Researcher: The target is a helix-turn-helix domain protein from Oleidesulfovibrio alaskensis: MSVGNRIKQIRGRIPQKEFAATLGIAQNTLGGYERDERTPNAEVIVSIAKVFNISFDWLLTGEGCKYREQNAKLVQQPSPDTGAGPCQRCAKLEKELDDLRQDQRKEREKNDALVQALLKERDRLEEASATVLRLTQDNAELRLQLARAAPEPAEANRRSA

The starting minibinder is: SPNSPAGRARRKRNNKLAKKLIKKIKKILRANRKHRKLLAKLLKDLSKTIQTGGDWKFAERIDRAAGKTMAILYAEGREAQRLIDKAEKLL

Co-folded model of the target and the binder:
């Protein structure tokens, strides 16, 4: 299942036009993503993950939990594995594999930390945008109040002739 | 039985396959580290371009490259996980 198919799955019964508007993209752009004509850019990936609470791992690979809120406390109960009569060569390979699994988990944690920092940066941008909008509206209102309070300009140069 | 001639031959074959998988896993983890560093740089450059009110076409190119790098990053993580699981089953 492709990234585009997963985006379509997230959209569900929502019309493409409405879903695209929610993401701040054109409907044609969304259609191209859903048909796998292009890979979504980072802004779109982050917007989908943020707005719909989608895991980056699931969105980008199709594996793992679909939703980020599914951070269940995974209590790992170790398998009792000490009874198998180990081959010494097998034990060396098993140790090397255990080390690689630990390395893979560390790389995953670092990847997740990087994209979490990106989510936090998007939150800051949203806050800044809301502030700019509010200040813009305040400025427009103050300019209107100043124009209504200003005396009519004297007839400076009453006639241009 | 695991100690029969057939069992010993199967174990030898599986160990050879596991060693090949281990080499591939190491390659993928190295690539993953490289791509994470690339992604971090792309995201830093994108933020800097936005902050300076820079060229929107340049910002769009960086954003697309970052998206592709994110996809590669997570795909590599899952492939490494899959190969580790496969190698564990052989042992």

Modeller: Every structure and change in binding here is computed, not measured.

Researcher: In the binder's second helix, Arg64 sits near the target's Arg38, and Gly77 grazes its Gln104. Does Arg64 to Lys with Gly77 to Gln bind more tightly?

Modeller: Yes, tighter binding is predicted, and this becomes the reference. Gln77 hydrogen-bonds to the target's Gln104 and rests against Arg108, while Lys64 makes no lasting contact. Added polar contact or reduced repulsion could each contribute.

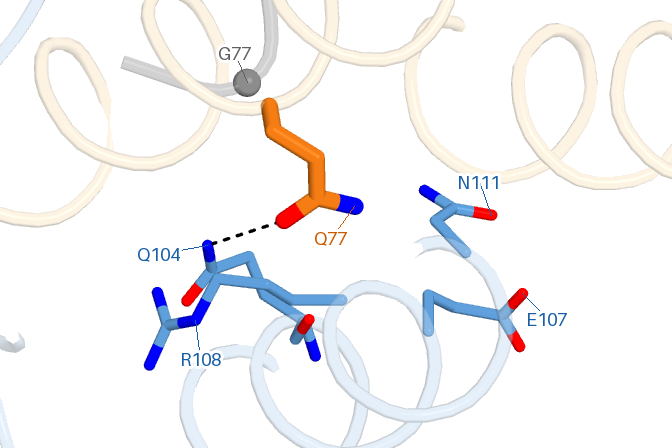
Gly77 to Gln near target Gln104 and Arg108, with old side chains gray, new ones orange and target residues blue. The close-ups each come from a single predicted structure, whose polar contacts are dashed; the text counts only contacts that most of the models share.

Researcher: In the first helix, Leu39 and Leu43 touch the target's Leu114, with Leu43 also meeting Ala117 and Leu118. Would Leu39 to Phe with Leu43 to Met loosen the hold?

Modeller: No, the predicted hold is about the same. Phe39 adds the target's Val115 and Leu118, and Met43 trades Leu114 for Glu121. Leucines apparently cover this hydrophobic patch adequately.

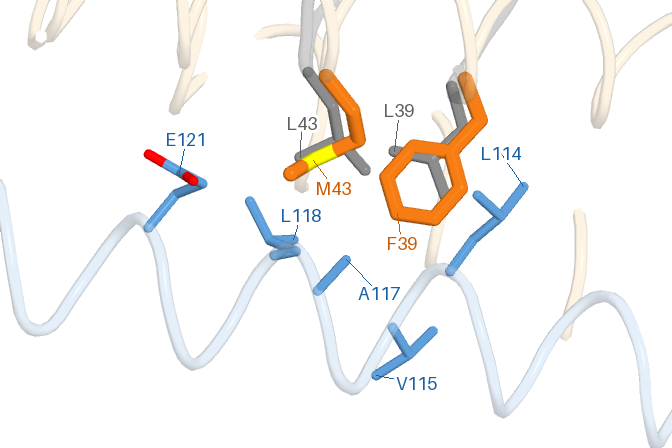
Leu39 to Phe and Leu43 to Met near target Leu114 and Leu118.

Researcher: Arg11 touches the target's Cys90, while Thr69 has no steady partner. How do Arg11 to Gln and Thr69 to Val alter the interaction?

Modeller: They leave it essentially unaltered in the model. Gln11 only brushes Cys90 and Val69 stays clear, so both positions seem peripheral.

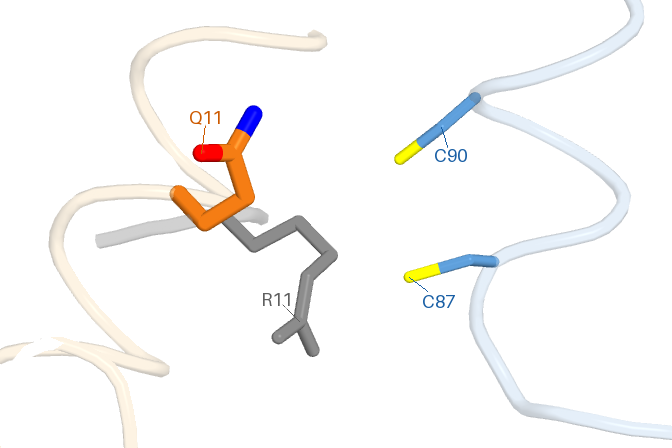
Arg11 to Gln near target Cys87 and Cys90.

Researcher: Leu46 lies against the target's Glu121, and Gln77 meets Gln104 and Arg108. Do Leu46 to His and Gln77 to Leu improve or worsen binding?

Modeller: They worsen predicted binding. His46 loses contact. Leu77 rests against the target's Glu107 and Arg108 but bonds to Gln104 only through its backbone. Lost packing or the lost side-chain hydrogen bond may be responsible.

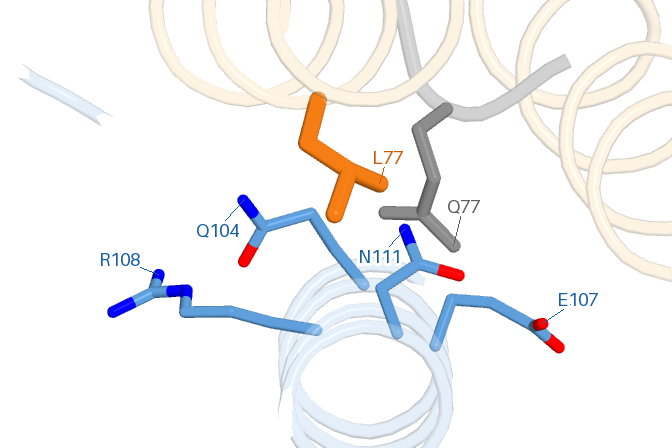
Gln77 to Leu near target Gln104, Glu107 and Arg108.

Researcher: Ala87 and Glu88 touch the target's Leu97, and Glu88 forms a salt bridge with Arg101, near Asp98. Is Ala87 to Ile with Glu88 to Ala worth it?

Modeller: Probably not; binding is predicted to fall. Ile87 keeps Leu97, but Ala88 hardly reaches the target, and the binder's Asp85 also loses its bridge to Arg101. Leaving that positive charge unpaired is a plausible cost.

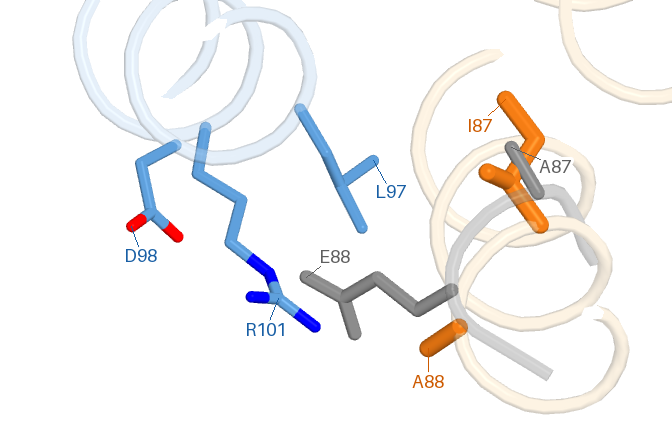
Ala87 to Ile and Glu88 to Ala near target Leu97 and Arg101.

Researcher: Arg33 pairs with the target's Glu107, and Ala80 skims Gln104. Which way, if any, would Arg33 to Gln with Ala80 to Glu move binding?

Modeller: Predicted binding stays put. Gln33 hydrogen-bonds to Glu107, perhaps standing in for the salt bridge, and Glu80 remains marginal.

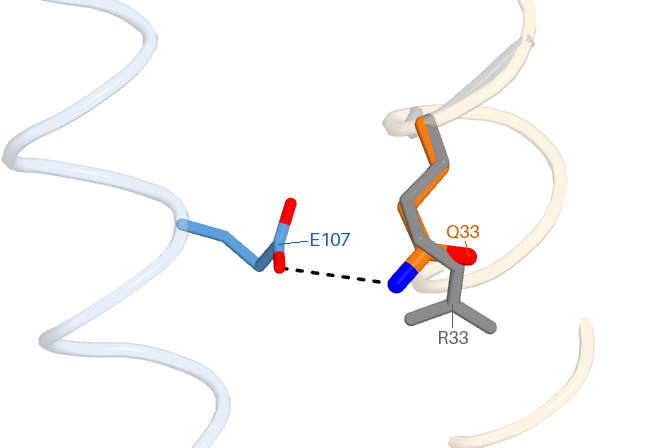
Arg33 to Gln near target Glu107.

Researcher: Arg36 bridges to the target's Glu107, hydrogen-bonds to Asn111 and lies along Lys110 and Leu114. Ala66 touches Leu118. Does Arg36 to Ala with Ala66 to Leu bind more tightly?

Modeller: No, predicted binding is weaker. Ala36 only grazes Asn111 and Leu114, and Leu66 finds no new partner. Losing arginine's reach and charge is the likelier cause.

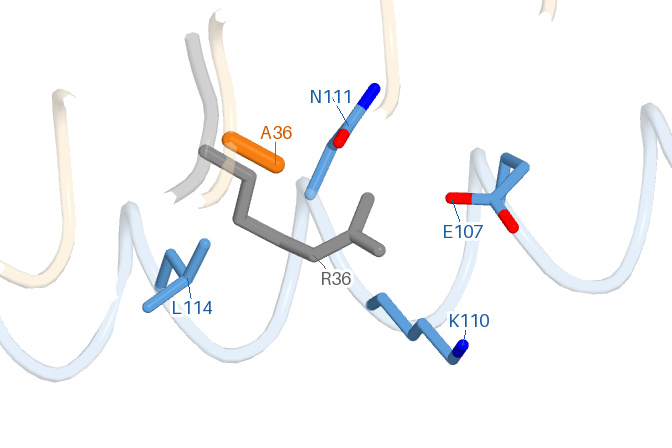
Arg36 to Ala near target Glu107, Asn111 and Leu114.

Researcher: Leu73 touches the target's Asn111, and the terminal Leu91 meets Leu93 and Glu94. Would Leu73 to Lys with Leu91 to Val loosen the hold?

Modeller: No, the modelled hold barely changes. Lys73 hydrogen-bonds to Asn111, and Val91 adds the target's Cys90 and Leu97. The binder's Arg36 loses Asn111 and Arg33 loses its bridge, so gains and losses may cancel.

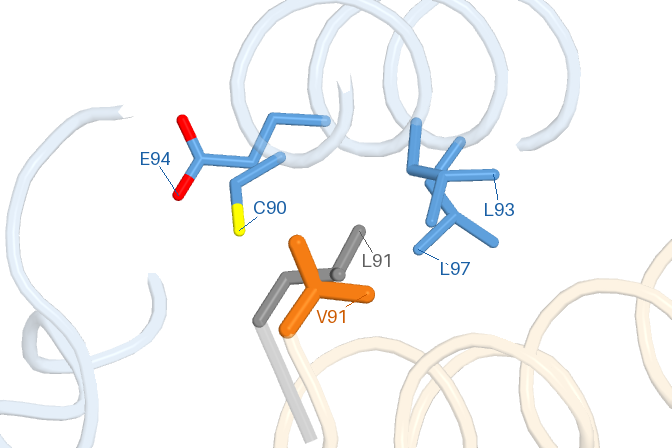
Leu91 to Val near target Cys90, Leu93, Glu94 and Leu97.

Researcher: Arg36 spans the target's Glu107 to Leu114, sharing Asn111 with Leu73. How do Arg36 to Lys and Leu73 to Met alter the interaction?

Modeller: The predicted interaction is diminished. Met73 still touches Asn111, while Lys36 keeps the Glu107 bridge but loses Asn111. Charge alone may not replace arginine's broad, hydrogen-bonding tip.

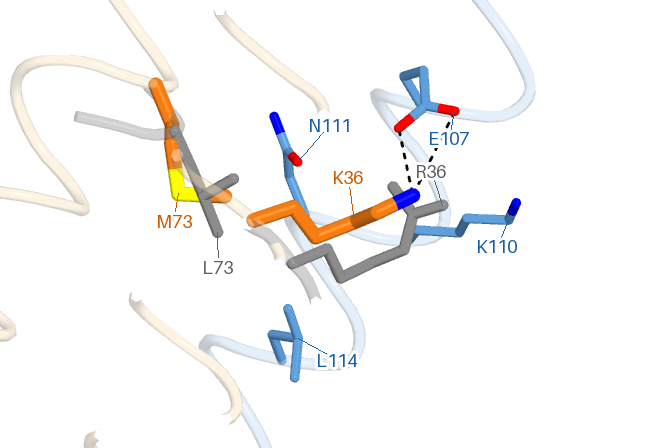
Arg36 to Lys and Leu73 to Met near target Glu107 and Asn111.

Researcher: Ala40 touches the target's Leu114, and Leu73 its Asn111. Do Ala40 to Tyr and Leu73 to Ile improve or worsen binding?

Modeller: Neither; the prediction is neutral. Both keep the same partners, so tyrosine's extra bulk seems to find nothing more to cover.

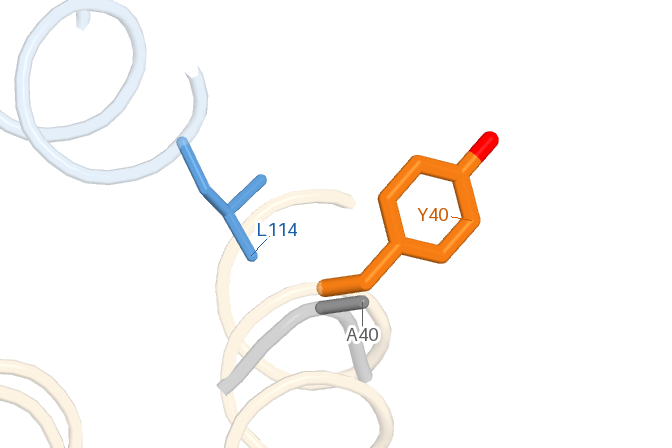
Ala40 to Tyr near target Leu114.

Researcher: Asn32 hydrogen-bonds to the target's Asn111, and Leu46 touches Glu121. Is Asn32 to Asp with Leu46 to Phe worthwhile?

Modeller: Probably not; weaker binding is expected. Phe46 spreads onto the target's Leu118, Arg122 and Leu125. Asp32 keeps the hydrogen bond but puts negative charge near Glu107. That repulsion, or a ring unsettling nearby packing, could explain it.

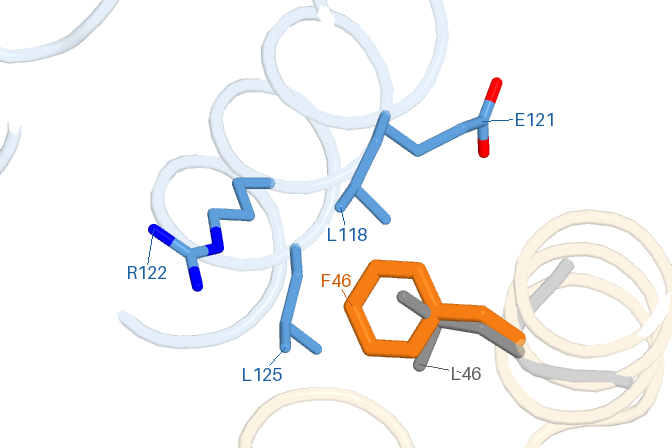
Leu46 to Phe near target Leu118, Glu121, Arg122 and Leu125, with the old binder overlaid on the new pose.

Researcher: Ile22 meets the target's Glu96 and Leu100, and Trp56 its Leu125 and Ala128. Where would Ile22 to Leu with Trp56 to Tyr move binding?

Modeller: Nowhere much, by prediction. Leu22 sits on the target's Leu97 and Leu100, and Tyr56 on Ala128 and Val132. These look like comparable hydrophobic contacts.

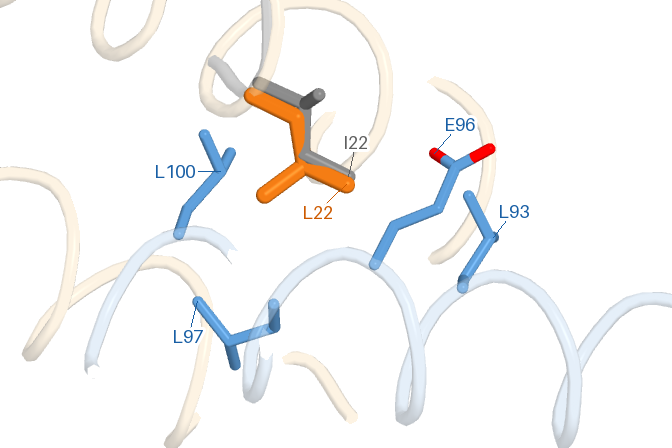
Ile22 to Leu near target Glu96, Leu97 and Leu100.

Researcher: Gln77 engages the target's Gln104 and Arg108, which Gln81 only brushes. Does Gln77 to Leu with Gln81 to Arg bind more tightly?

Modeller: No, predicted binding is essentially unchanged, but the binder docks differently. Both new residues meet the target's Leu125, and Leu77 also reaches Ala128, Ser129 and Val132. This says little about their original site.

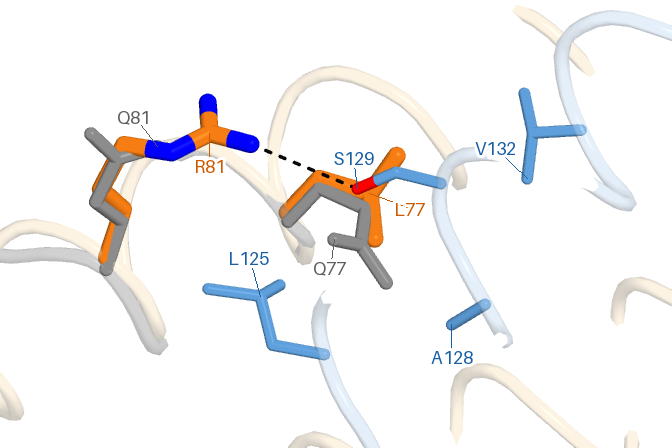
Gln77 to Leu and Gln81 to Arg near target Leu125 and Val132, with the old binder overlaid on the new pose.

Researcher: Ser47 skims the target's Glu121 and Arg124. Arg78 bridges to its Asp57 and touches Glu63 and Gly64. Would Ser47 to Asn with Arg78 to Tyr loosen the hold?

Modeller: Yes, it loosens in the model, and the pose shifts. Asn47 hydrogen-bonds to Glu121, but Tyr78 moves to the target's Phe52, and the binder's Tyr74 loses Phe56, Asp57 and Asp112. The acidic patch probably needs a positive partner.

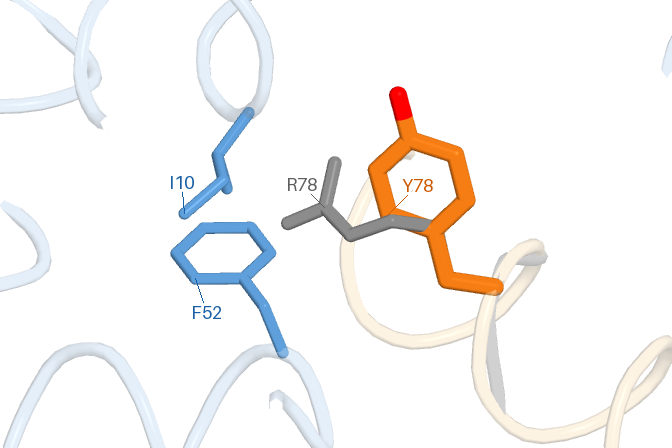
Arg78 to Tyr near target Ile10 and Phe52, with the old binder overlaid on the new pose.

Researcher: Arg36 binds the target's Glu107 and Asn111, and shares Leu114 with Leu39. How do Arg36 to Lys and Leu39 to Trp alter the interaction?

Modeller: It is predicted to weaken. Lys36 keeps both polar partners this time, and Trp39 adds the target's Val115 and Leu118. The binder's Asn32, Ala40 and Tyr74 lose contacts, but the cause is unclear.

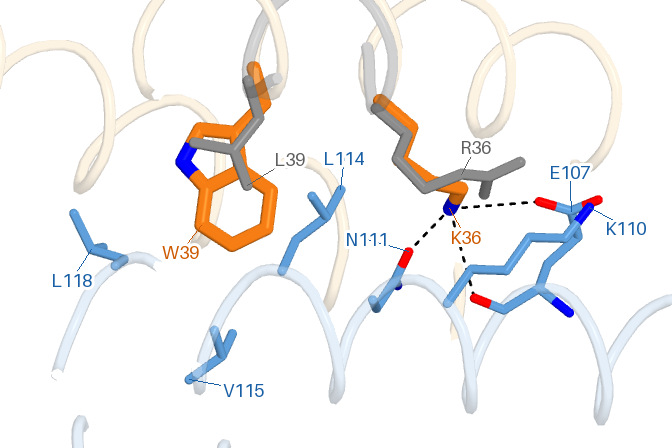
Arg36 to Lys and Leu39 to Trp near target Glu107, Asn111 and Leu114.

Researcher: Leu29 touches the target's Gln104, and Arg78 pairs with its Asp57. Do Leu29 to Tyr and Arg78 to His improve or worsen binding?

Modeller: They worsen it, as modelled. Tyr29 hydrogen-bonds to the target's Gln104 and Leu100 backbone, but His78 loses contact. Shorter and mostly uncharged, histidine seems a poor match for the acidic patch.

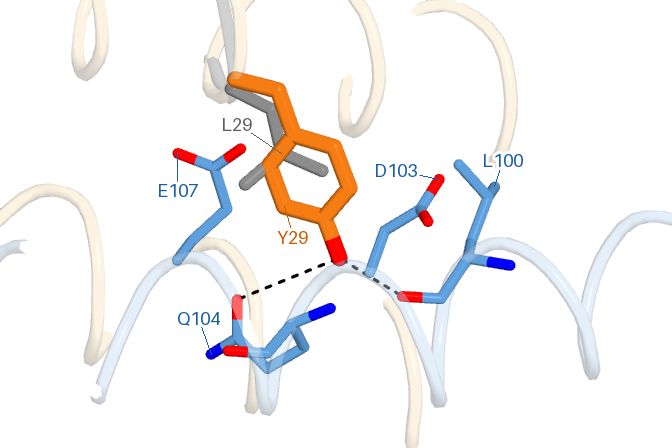
Leu29 to Tyr near target Leu100, Asp103 and Gln104, with the old binder overlaid on the new pose.

Researcher: Trp56 lies on the target's Leu125 and Ala128, and Gly67 grazes its Leu118 and Arg122. Is Trp56 to Tyr with Gly67 to Trp worth it?

Modeller: Probably, yes. A gain is predicted, making this the reference. Trp67 nestles against the target's Leu60, Leu118, Leu119 and Arg122, while Tyr56 scarcely makes contact. Since Tyr56 appeared in a neutral trial, filling this largely hydrophobic space is the likelier cause.

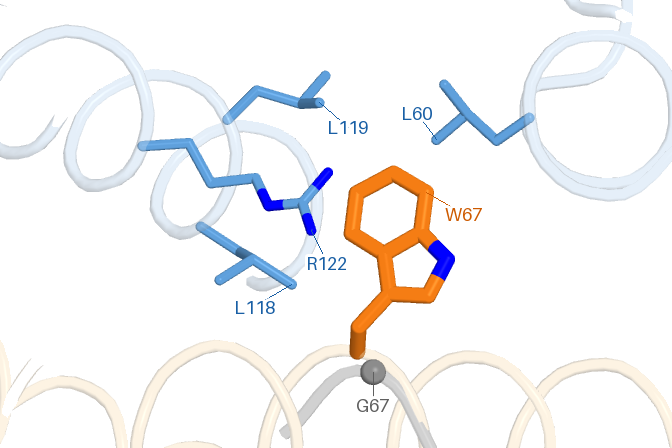
Gly67 to Trp near target Leu60, Leu118, Leu119 and Arg122.

Researcher: Which design is best overall?

Modeller: That one, carrying Trp56 to Tyr, Arg64 to Lys, Gly67 to Trp and Gly77 to Gln. It is predicted to bind far better than the start, with a confidently modelled interface: SPNSPAGRARRKRNNKLAKKLIKKIKKILRANRKHRKLLAKLLKDLSKTIQTGGDYKFAERIDKAAWKTMAILYAEQREAQRLIDKAEKLL

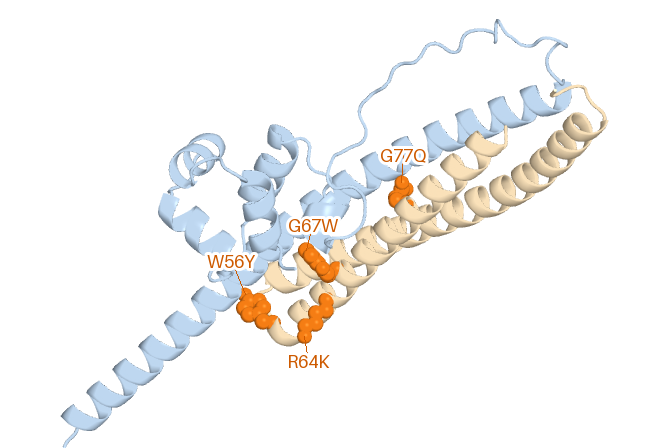
The final complex, with the target pale blue, the binder pale orange and changed side chains as orange spheres.

Researcher: What does this target want from a binder?

Modeller: The predictions favor hydrophobic coverage with matched polar partners, though replacements came in pairs, so individual roles are inferred. On the binder, they favor a large aromatic at 67 against the target's Leu60, Leu118 and Leu119, and nonpolar residues at 39 and 43 along its Leu114. They favor glutamine at 77 for the target's Gln104, arginines at 36 and 78 for its Glu107 and Asp57, and acids at 85 and 88 for its Arg101.

They argue against replacing either arginine, leaving Arg101 unpaired, putting an acid at 32, or swapping the binder's Leu46 for histidine or phenylalanine. Extra bulk at 39, 40, 66 or 87 brings no predicted gain in the pairs tried.